Designing a small helical binder for a DUF3168 protein

How can a helix find a grip on a surface that mixes rings, greasy side chains and charges? That is the problem posed by this site on a DUF3168 domain-containing protein from the Brucella/Ochrobactrum group. Its strands and neighbouring loops display tyrosines, a phenylalanine and a tryptophan among acidic, basic and amide groups, and any polar group that a binder covers gives up some of its contact with water.

Target sequence: MASLSNSLQVAVYNRLLAFTPLTDIVGSGVYDMSTLEAAYPYVTLGDEYNFQDDVTCKKSYRVYFQVDGWSDHRGYKEVKEIAQAVNDALHEYPLDVAGYRLISLSRIKTEYIRQPDGILSHSVSDFLAYIEAL

Starting binder, an 87-residue minibinder: GEEEKEKILEVLEELSDENMKKFFEKARKSDNFEKHLKKMSKIQKKLKRELKILQKMGNDELAEQAFMVERNFNSEFESFKRSYARR

Predicted starting complex, target first:
């Protein structure tokens, strides 16, 4: 089970870095959420929450994960562009999750958080993956 | 059981989207960053524990609701931490 989380994170990381519309904005700036001081703009991968589904004989999982965009550009334009690129990279994309079969991947929602100073913009995109063990 | 479920529901209601926004707005206006950081950390740990309780109970619907509350809280918390780091 630890390999599901690692395999999924690697697949997401590699996909985001391979998606030119995103890398045109953030470059190689895809980091884990523990990163607090990186050059803006960038993307972070958050924690996963996985939920084992025992409906069938096969081991199936619902995995929620989060991809965050960070921008210090005035207004929401850049962080919305980041969120759109993340969605385009991942929504319904057939990730190669080593050792598992990806059944579906979809964005649940995107939300925005703006600090009172008007400088830092933060997008939160939630995804849901349905995954089977091979 | 039933008593734990009721207490968890109270916590989830206290951290509804409106109450959560008010909580973080008050924290951002405060001069006492360390006090709020400690309080936020305590709340985060409590939410993680409650989610595990709901998963063990097999209450999938409520566990998913608790997860969304935790994720929303964590997102605000991460934004708060980075806003402070820019100061």
């Amino acid at each position: 089970m630890a390999s599901l989380s690692n395999s999924l994170q690697v697949a997401v990381y590699n996909r985001l870095l391979a998606f030119t519309p995103l890398t045109d904005i953030v470059g190689s700036g895809v980091y884990d959420m523990s990163t607090l001081e990186a050059a803006y703009p960038y993307v972070t991968l958050g924690d996963e929450y996985n939920f084992q589904d025992d409906v069938t004989c096969k081991k199936s999982y619902r995995v929620y994960f989060q991809v965050d965009g960070w921008s210090d550009h005035r207004g929401y334009k850049e962080v919305k562009e980041i969120a759109q690129a993340v969605n385009d990279a991942l929504h319904e994309y057939p990730l190669d999750v080593a050792g598992y079969r990806l059944i579906s991947l979809s964005r649940i929602k995107t939300e925005y958080i703006r600090q009172p100073d008007g400088i830092l913009s933060h997008s939160v995109s939630d995804f849901l993956a349905y995954i089977e063990a091979l | 059981g039933e008593e734990e479920k009721e207490k968890i529901l109270e916590v989830l209601e206290e951290l509804s989207d409106e109450n959560m926004k008010k909580f973080f707005e008050k924290a951002r206006k405060s001069d006492n960053f360390e006090k709020h950081l400690k309080k936020m950390s305590k709340i985060q740990k409590k939410l993680k524990r409650e989610l595990k309780i709901l998963q063990k109970m097999g209450n999938d619907e409520l566990a998913e609701q608790a997860f969304m509350v935790e994720r929303n809280f964590n997102s605000e918390f991460e934004s708060f931490k980075r806003s402070y780091a820019r100061r």

All structures here are computed, and every effect on binding is a prediction rather than a measurement. The binder initially meets the target mainly through helix 4, with help from helices 2 and 3. Each design mutates the baseline, meaning the best binder so far, and is compared with it. Mutations are always in the binder.

After the E76Q mutation, does predicted binding go down? The binder's E76, in helix 4, rests against the target's I113. No, it stays level, and the baseline is unchanged. Q76 only grazes I113, while hydrogen bonds rearrange elsewhere. The negative charge appears dispensable, which makes sense beside a hydrocarbon side chain.

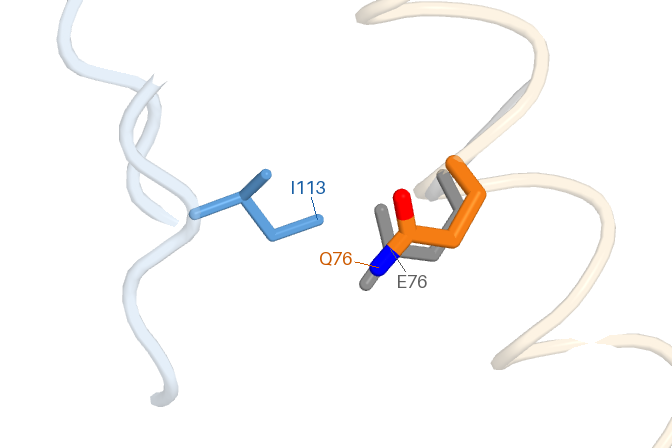
E76Q beside the target's I113, with the old side chain in gray, the new one in orange and target residues in blue. Only one of the repeated predictions is pictured each time, with dashes for its possible hydrogen bonds; the description keeps to bonds found in a majority of the models.

Is R71M an upgrade or a downgrade? R71, in helix 4, lies against the target's D126 and forms a salt bridge with it. Neither: the prediction is a sideways move, and the mutation is not kept. M71 touches the target's Q66 and D126, and the binder's M68 and S79 pick up contacts. The added packing may roughly repay the lost salt bridge.

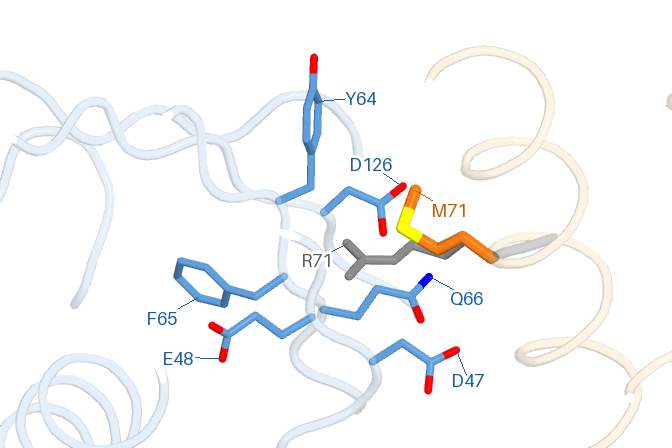
R71M with nearby target residues, including Y64, Q66 and D126.

True or false: Q55R, F80L and R82S together weaken predicted binding? Q55, in helix 3, touches and hydrogen-bonds to the target's Y49. In helix 4, F80 only brushes the target's Q115, whereas R82 lies against its L36 and W70 and hydrogen-bonds to Y42 and the backbone of M33 and T35. True, the design fares worse and is dropped. The model cannot place it on the target with confidence. R82S is a natural suspect, since serine is too short to span arginine's network, but the three effects cannot be separated.

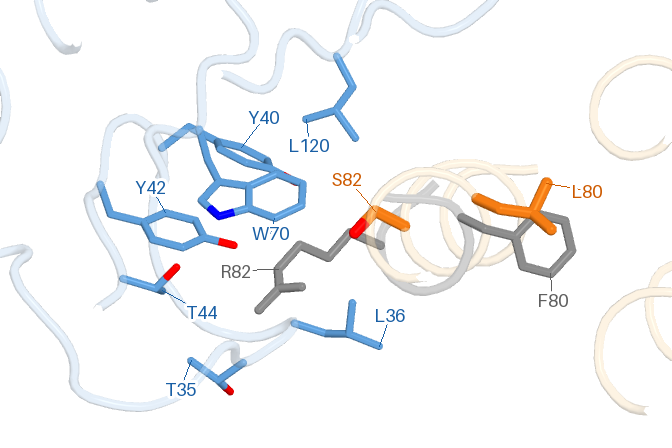
R82S and F80L with nearby target residues, including T35, L36, Y42 and W70.

Does predicted binding fall with R86N? R86, at the end of helix 4, forms a salt bridge with the target's D72. No, it holds steady, and the baseline keeps arginine. N86 instead leans on the target's Y40 and hydrogen-bonds to it, so one polar contact seems able to stand in for another at this edge.

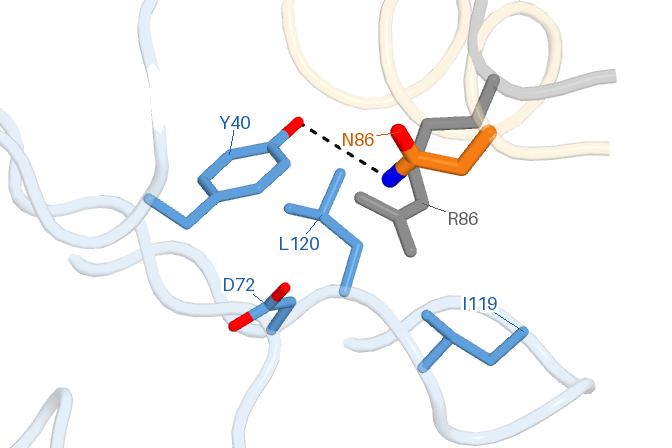
R86N near the target's Y40, D72, I119 and L120.

Which way does S83A move the design, up or down? S83, in helix 4, sits against the target's Q115. Up: predicted binding improves, and this becomes the baseline. A83 keeps the Q115 contact, while the binder's M68 and S79 reach the target's Y64 and H122, and R86 hydrogen-bonds to the backbone of I119. Alanine favors a helix more than serine does and has no hydroxyl to satisfy, so it may help this stretch settle onto the target.

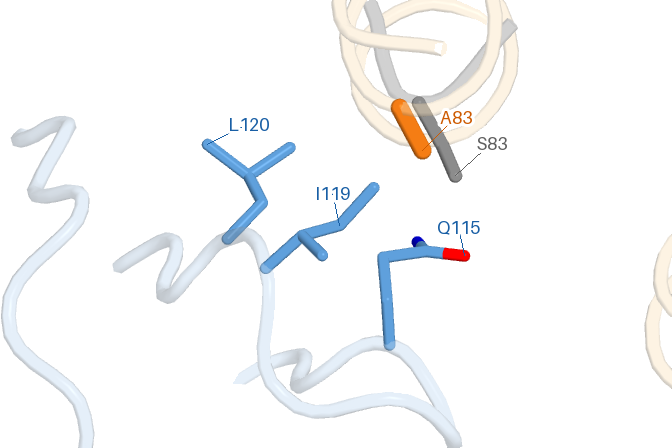
S83A near the target's Q115, I119 and L120.

True or false: F67M is predicted to make a weaker binder? F67, in helix 4, lies against the target's Y49 and Y64. False, it is expected to bind more strongly, and M67 joins A83 in the baseline. Methionine keeps both tyrosines and also reaches the target's F51. The binder's A63 touches F51 too, although M68 loses Y64. A flexible, sulfur-containing chain probably fits among these rings more easily than a rigid ring does.

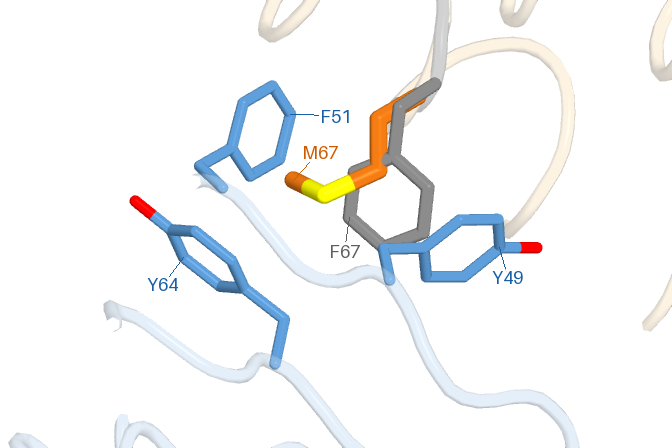
F67M among the target's Y49, F51 and Y64.

Does predicted binding go down when R71M is made on this baseline? Here R71 touches the target's V124 and forms salt bridges with E111 and D126, but also sits near the positively charged K109. No, it goes up, and M71 is carried forward. It contacts the target's Y49, Q66 and D126, and the binder's E70 gains a hydrogen bond to Y49. Relief of repulsion and the added reach to Y49 may explain the gain. The same mutation was neutral before S83A and F67M, so its value appears to depend on its surroundings.

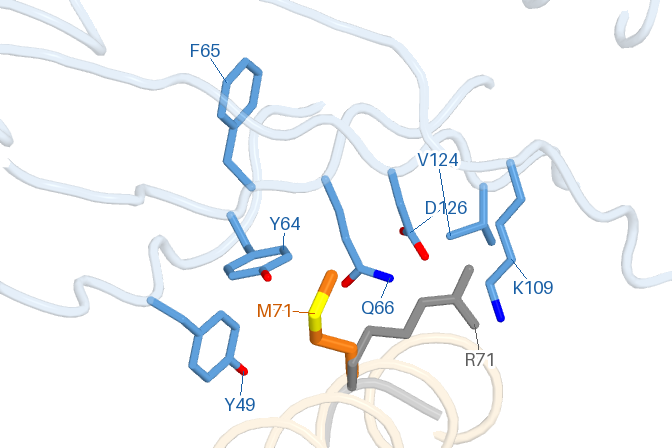
R71M with nearby target residues, including Y49, Q66, K109 and D126.

Is E76I an upgrade or a downgrade? The binder's E76 still rests on the target's I113. A predicted downgrade, so glutamate stays. Although two isoleucines might seem a good match, I76 makes only glancing contact with I113. So did the neutral Q76, which means the contacts alone do not explain the loss. Isoleucine's branching close to the backbone may sit poorly at this point in the helix.

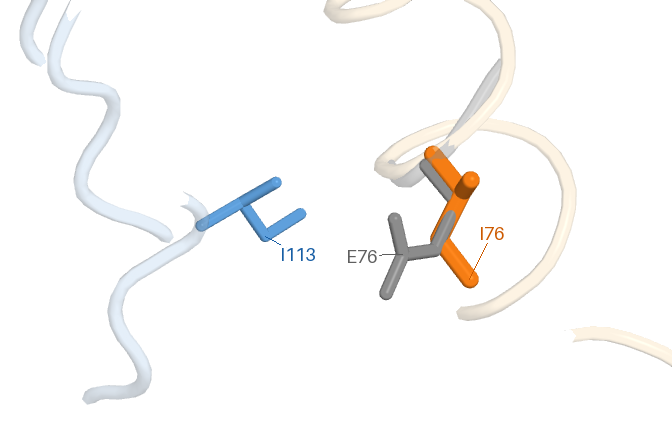
E76I beside the target's I113.

True or false: M68F, N72K and N74S together weaken predicted binding? All lie in helix 4. M68 skims the target's K109 and D126, N72 skims K109 and E111, and N74 hydrogen-bonds to Y49. False, the prediction strengthens, and all three enter the baseline. F68 lies against the target's Y64, K72 forms a salt bridge with E111, and S74 has no consistent partner. Aromatic packing and charge pairing plausibly outweigh the lost hydrogen bond, but no single mutation can be given the credit.

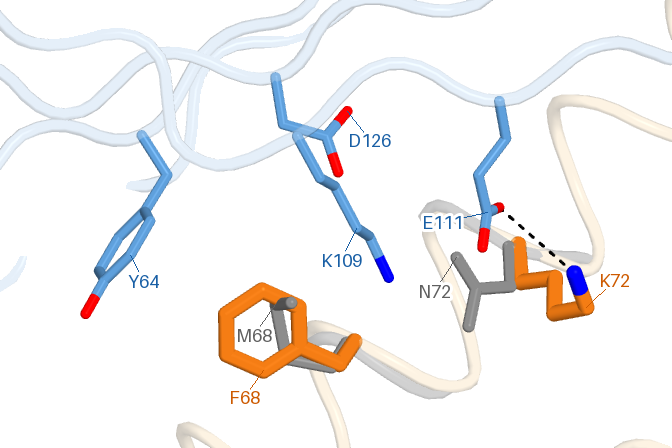
M68F and N72K near the target's Y64, K109, E111 and D126.

After R28N, does predicted binding drop? R28, in helix 2, touches the target's P116 and hydrogen-bonds to Q115. No, it is about the same, and the baseline stands. N28 keeps the P116 contact without the hydrogen bond, suggesting that this bond contributes little.

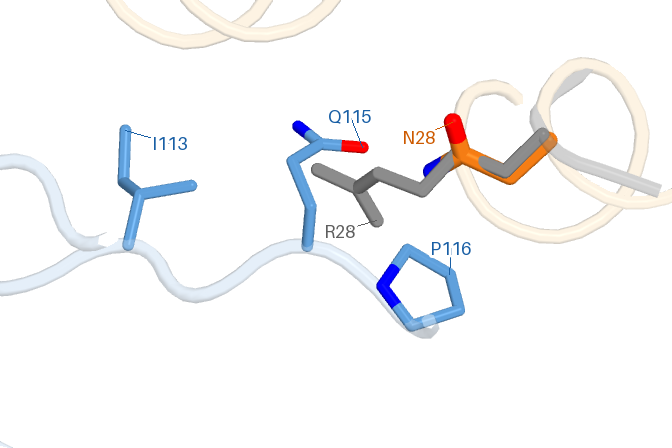
R28N near the target's I113, Q115 and P116.

Is F80Y a step up or a step down? The binder's F80 has only a slight contact with the target's Q115. Neither, by the prediction, and phenylalanine remains. Y80 is just as marginal to the interface, so its hydroxyl probably has nothing on the target to engage.

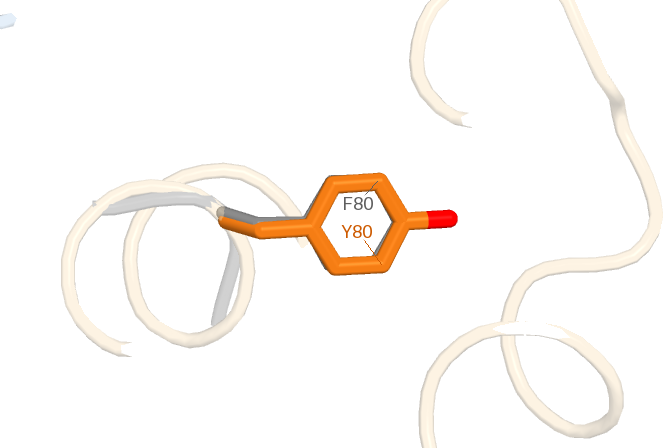
F80Y, with no target residue close enough to be drawn.

True or false: E76Y lowers predicted binding? The binder's E76 contacts the target's I113. False; it barely shifts, and the mutation is left behind. Y76 also rests on I113, while the binder's K72 now sits near the like-charged K109 of the target and R86 loses its backbone hydrogen bond to I119. The position evidently has room for a large ring, but shows no net benefit from one.

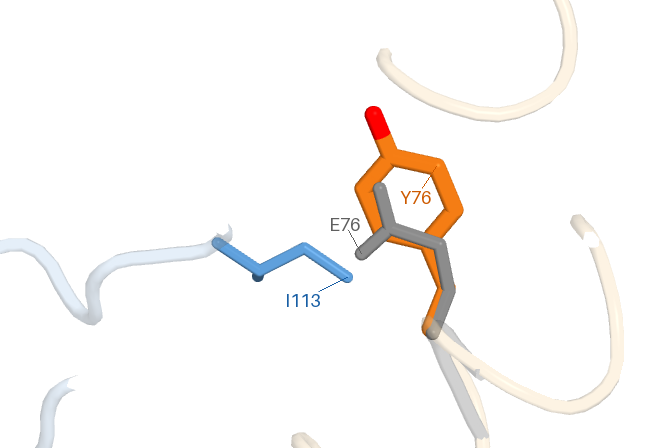
E76Y beside the target's I113.

Does R28V bring predicted binding down? The binder's R28 has its hydrogen bond to the target's Q115 and its contact with P116. No, it stays level, and the baseline is retained. V28 still touches P116, though the binder's R86 loosens its hold on the target's Y40 and I119. Arginine, asparagine and valine all serve here, so this peripheral contact seems undemanding.

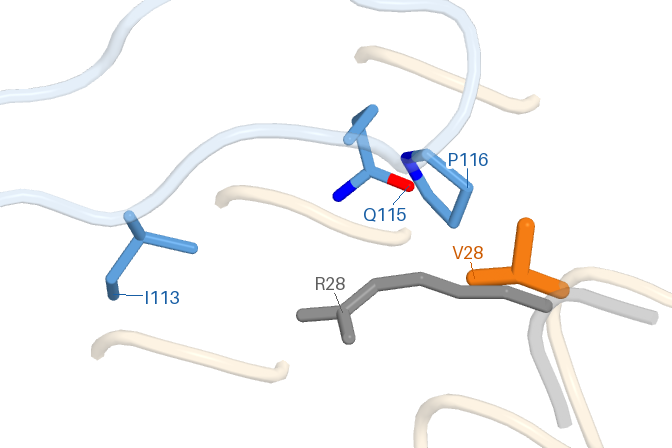
R28V near the target's I113, Q115 and P116.

Are K39E, E70L and E76Y together an upgrade or a downgrade? K39, in helix 3, has no lasting contact with the target. E70, in helix 4, touches and hydrogen-bonds to the target's Y49 but lies near the negative D47, and E76 rests on I113. The prediction moves sideways, and none is adopted. E39 also lacks a steady partner, L70 lies on Y49, and Y76 behaves as it did alone. Leucine removes both a repulsion and a hydrogen bond, which may cancel, although its effect is not isolated.

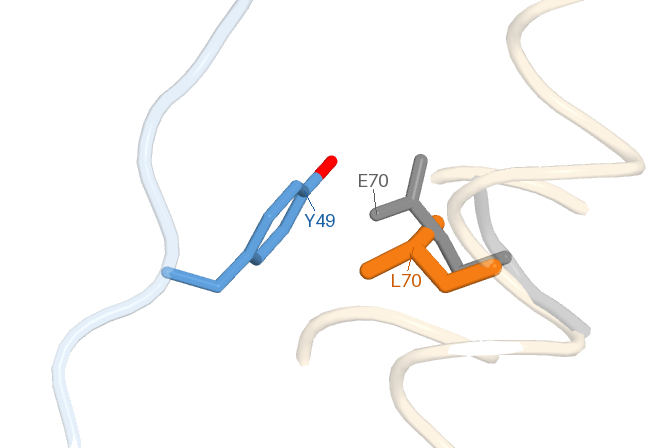
E70L beside the target's Y49.

True or false: E64A, S75L and F80K together make a weaker binder in the model? All are in helix 4. E64 contacts the target's F51 and Y64, hydrogen-bonds to Y64 and forms a salt bridge with R62. S75 touches the target's V124 and hydrogen-bonds to Q66, while F80 brushes Q115. True, and by a large margin, so the design is discarded. No reliable bound arrangement emerges. Alanine cannot make glutamate's polar contacts, leucine may crowd the space serine occupies, and lysine may disturb the binder's own packing. Any or all could be responsible.

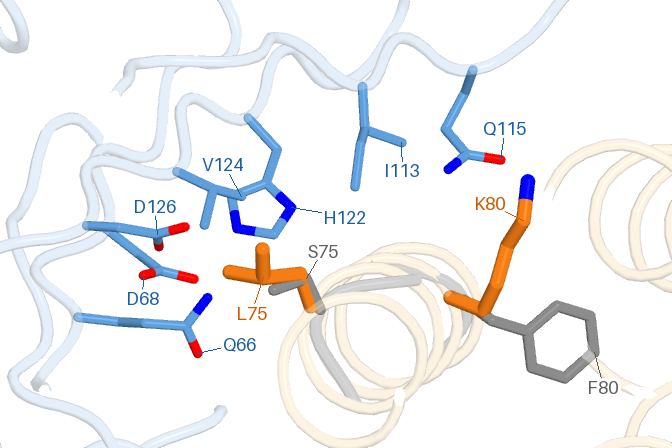
S75L and F80K, laid onto the baseline's pose, near target residues including Q66, Q115, H122 and V124.

After S75P, does predicted binding go down? The binder's S75 sits against the target's V124 and hydrogen-bonds to Q66. No, it stays level, and serine is kept. This is surprising, since proline usually disrupts a helix. P75 retains V124, and the backbone of the binder's M71 now hydrogen-bonds to Q66, perhaps compensating for the missing hydroxyl. M71 also reaches the target's Y64, while the binder's D60 loses a salt bridge with R62.

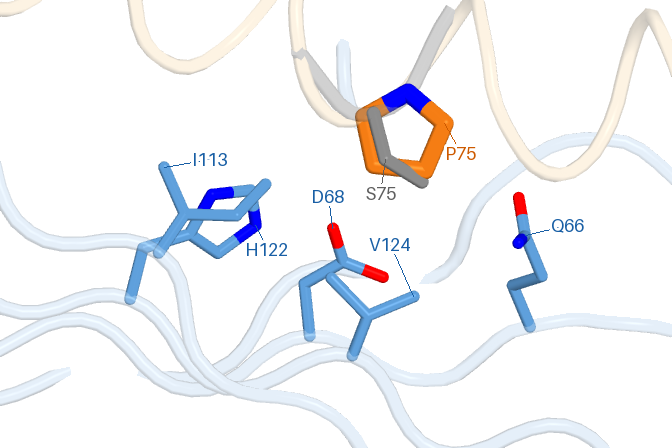
S75P near target residues including Q66, H122 and V124.

Which design comes out best overall? It carries F67M, M68F, R71M, N72K, N74S and S83A, all in helix 4. Its predicted binding is far better than that of the starting binder, and its interface is modelled with confidence.

Its sequence is: GEEEKEKILEVLEELSDENMKKFFEKARKSDNFEKHLKKMSKIQKKLKRELKILQKMGNDELAEQAMFVEMKFSSEFESFKRAYARR

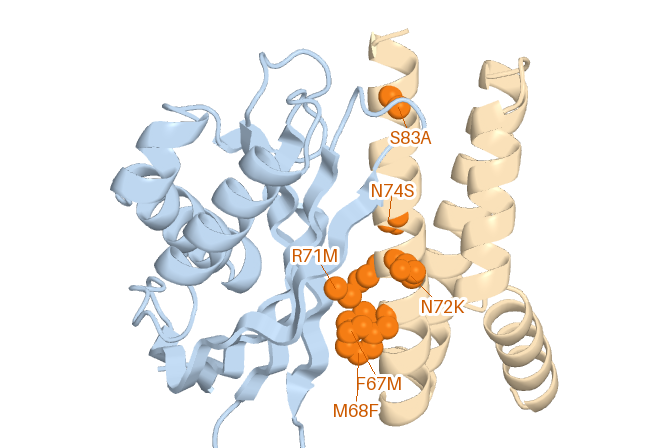
The whole final complex, with the target in pale blue, the binder in pale orange and the side chains that differ from the start as orange spheres.

What does this target want from a binder? The predictions favor a helix laid across its strands, with flexible nonpolar side chains at the aromatic patch: methionine at binder position 67 against the target's Y49, F51 and Y64, and methionine at 71 against Y49 and Q66. Alanine is favored at 83, beside the target's Q115, and it accompanies M67 in the setting where M71 helps. A ring at 68 facing the target's Y64 and a positive charge at 72 facing E111 are supported as part of a group with S74.

The predictions also favor keeping the binder's E64 paired with the target's R62 and Y64, a compact residue at 75 over V124, and the long arginine at 82 reaching W70, Y42 and the backbone of M33 and T35. That advice is tentative, because the losses involving these positions come from combined mutations. Binder positions 28 and 86 tolerate the substitutions tried, 80 accepts either aromatic ring, and 76 accepts glutamate, glutamine or tyrosine. What the predictions discourage is isoleucine at 76, and combinations that trim away the polar side chain at 64 or 82.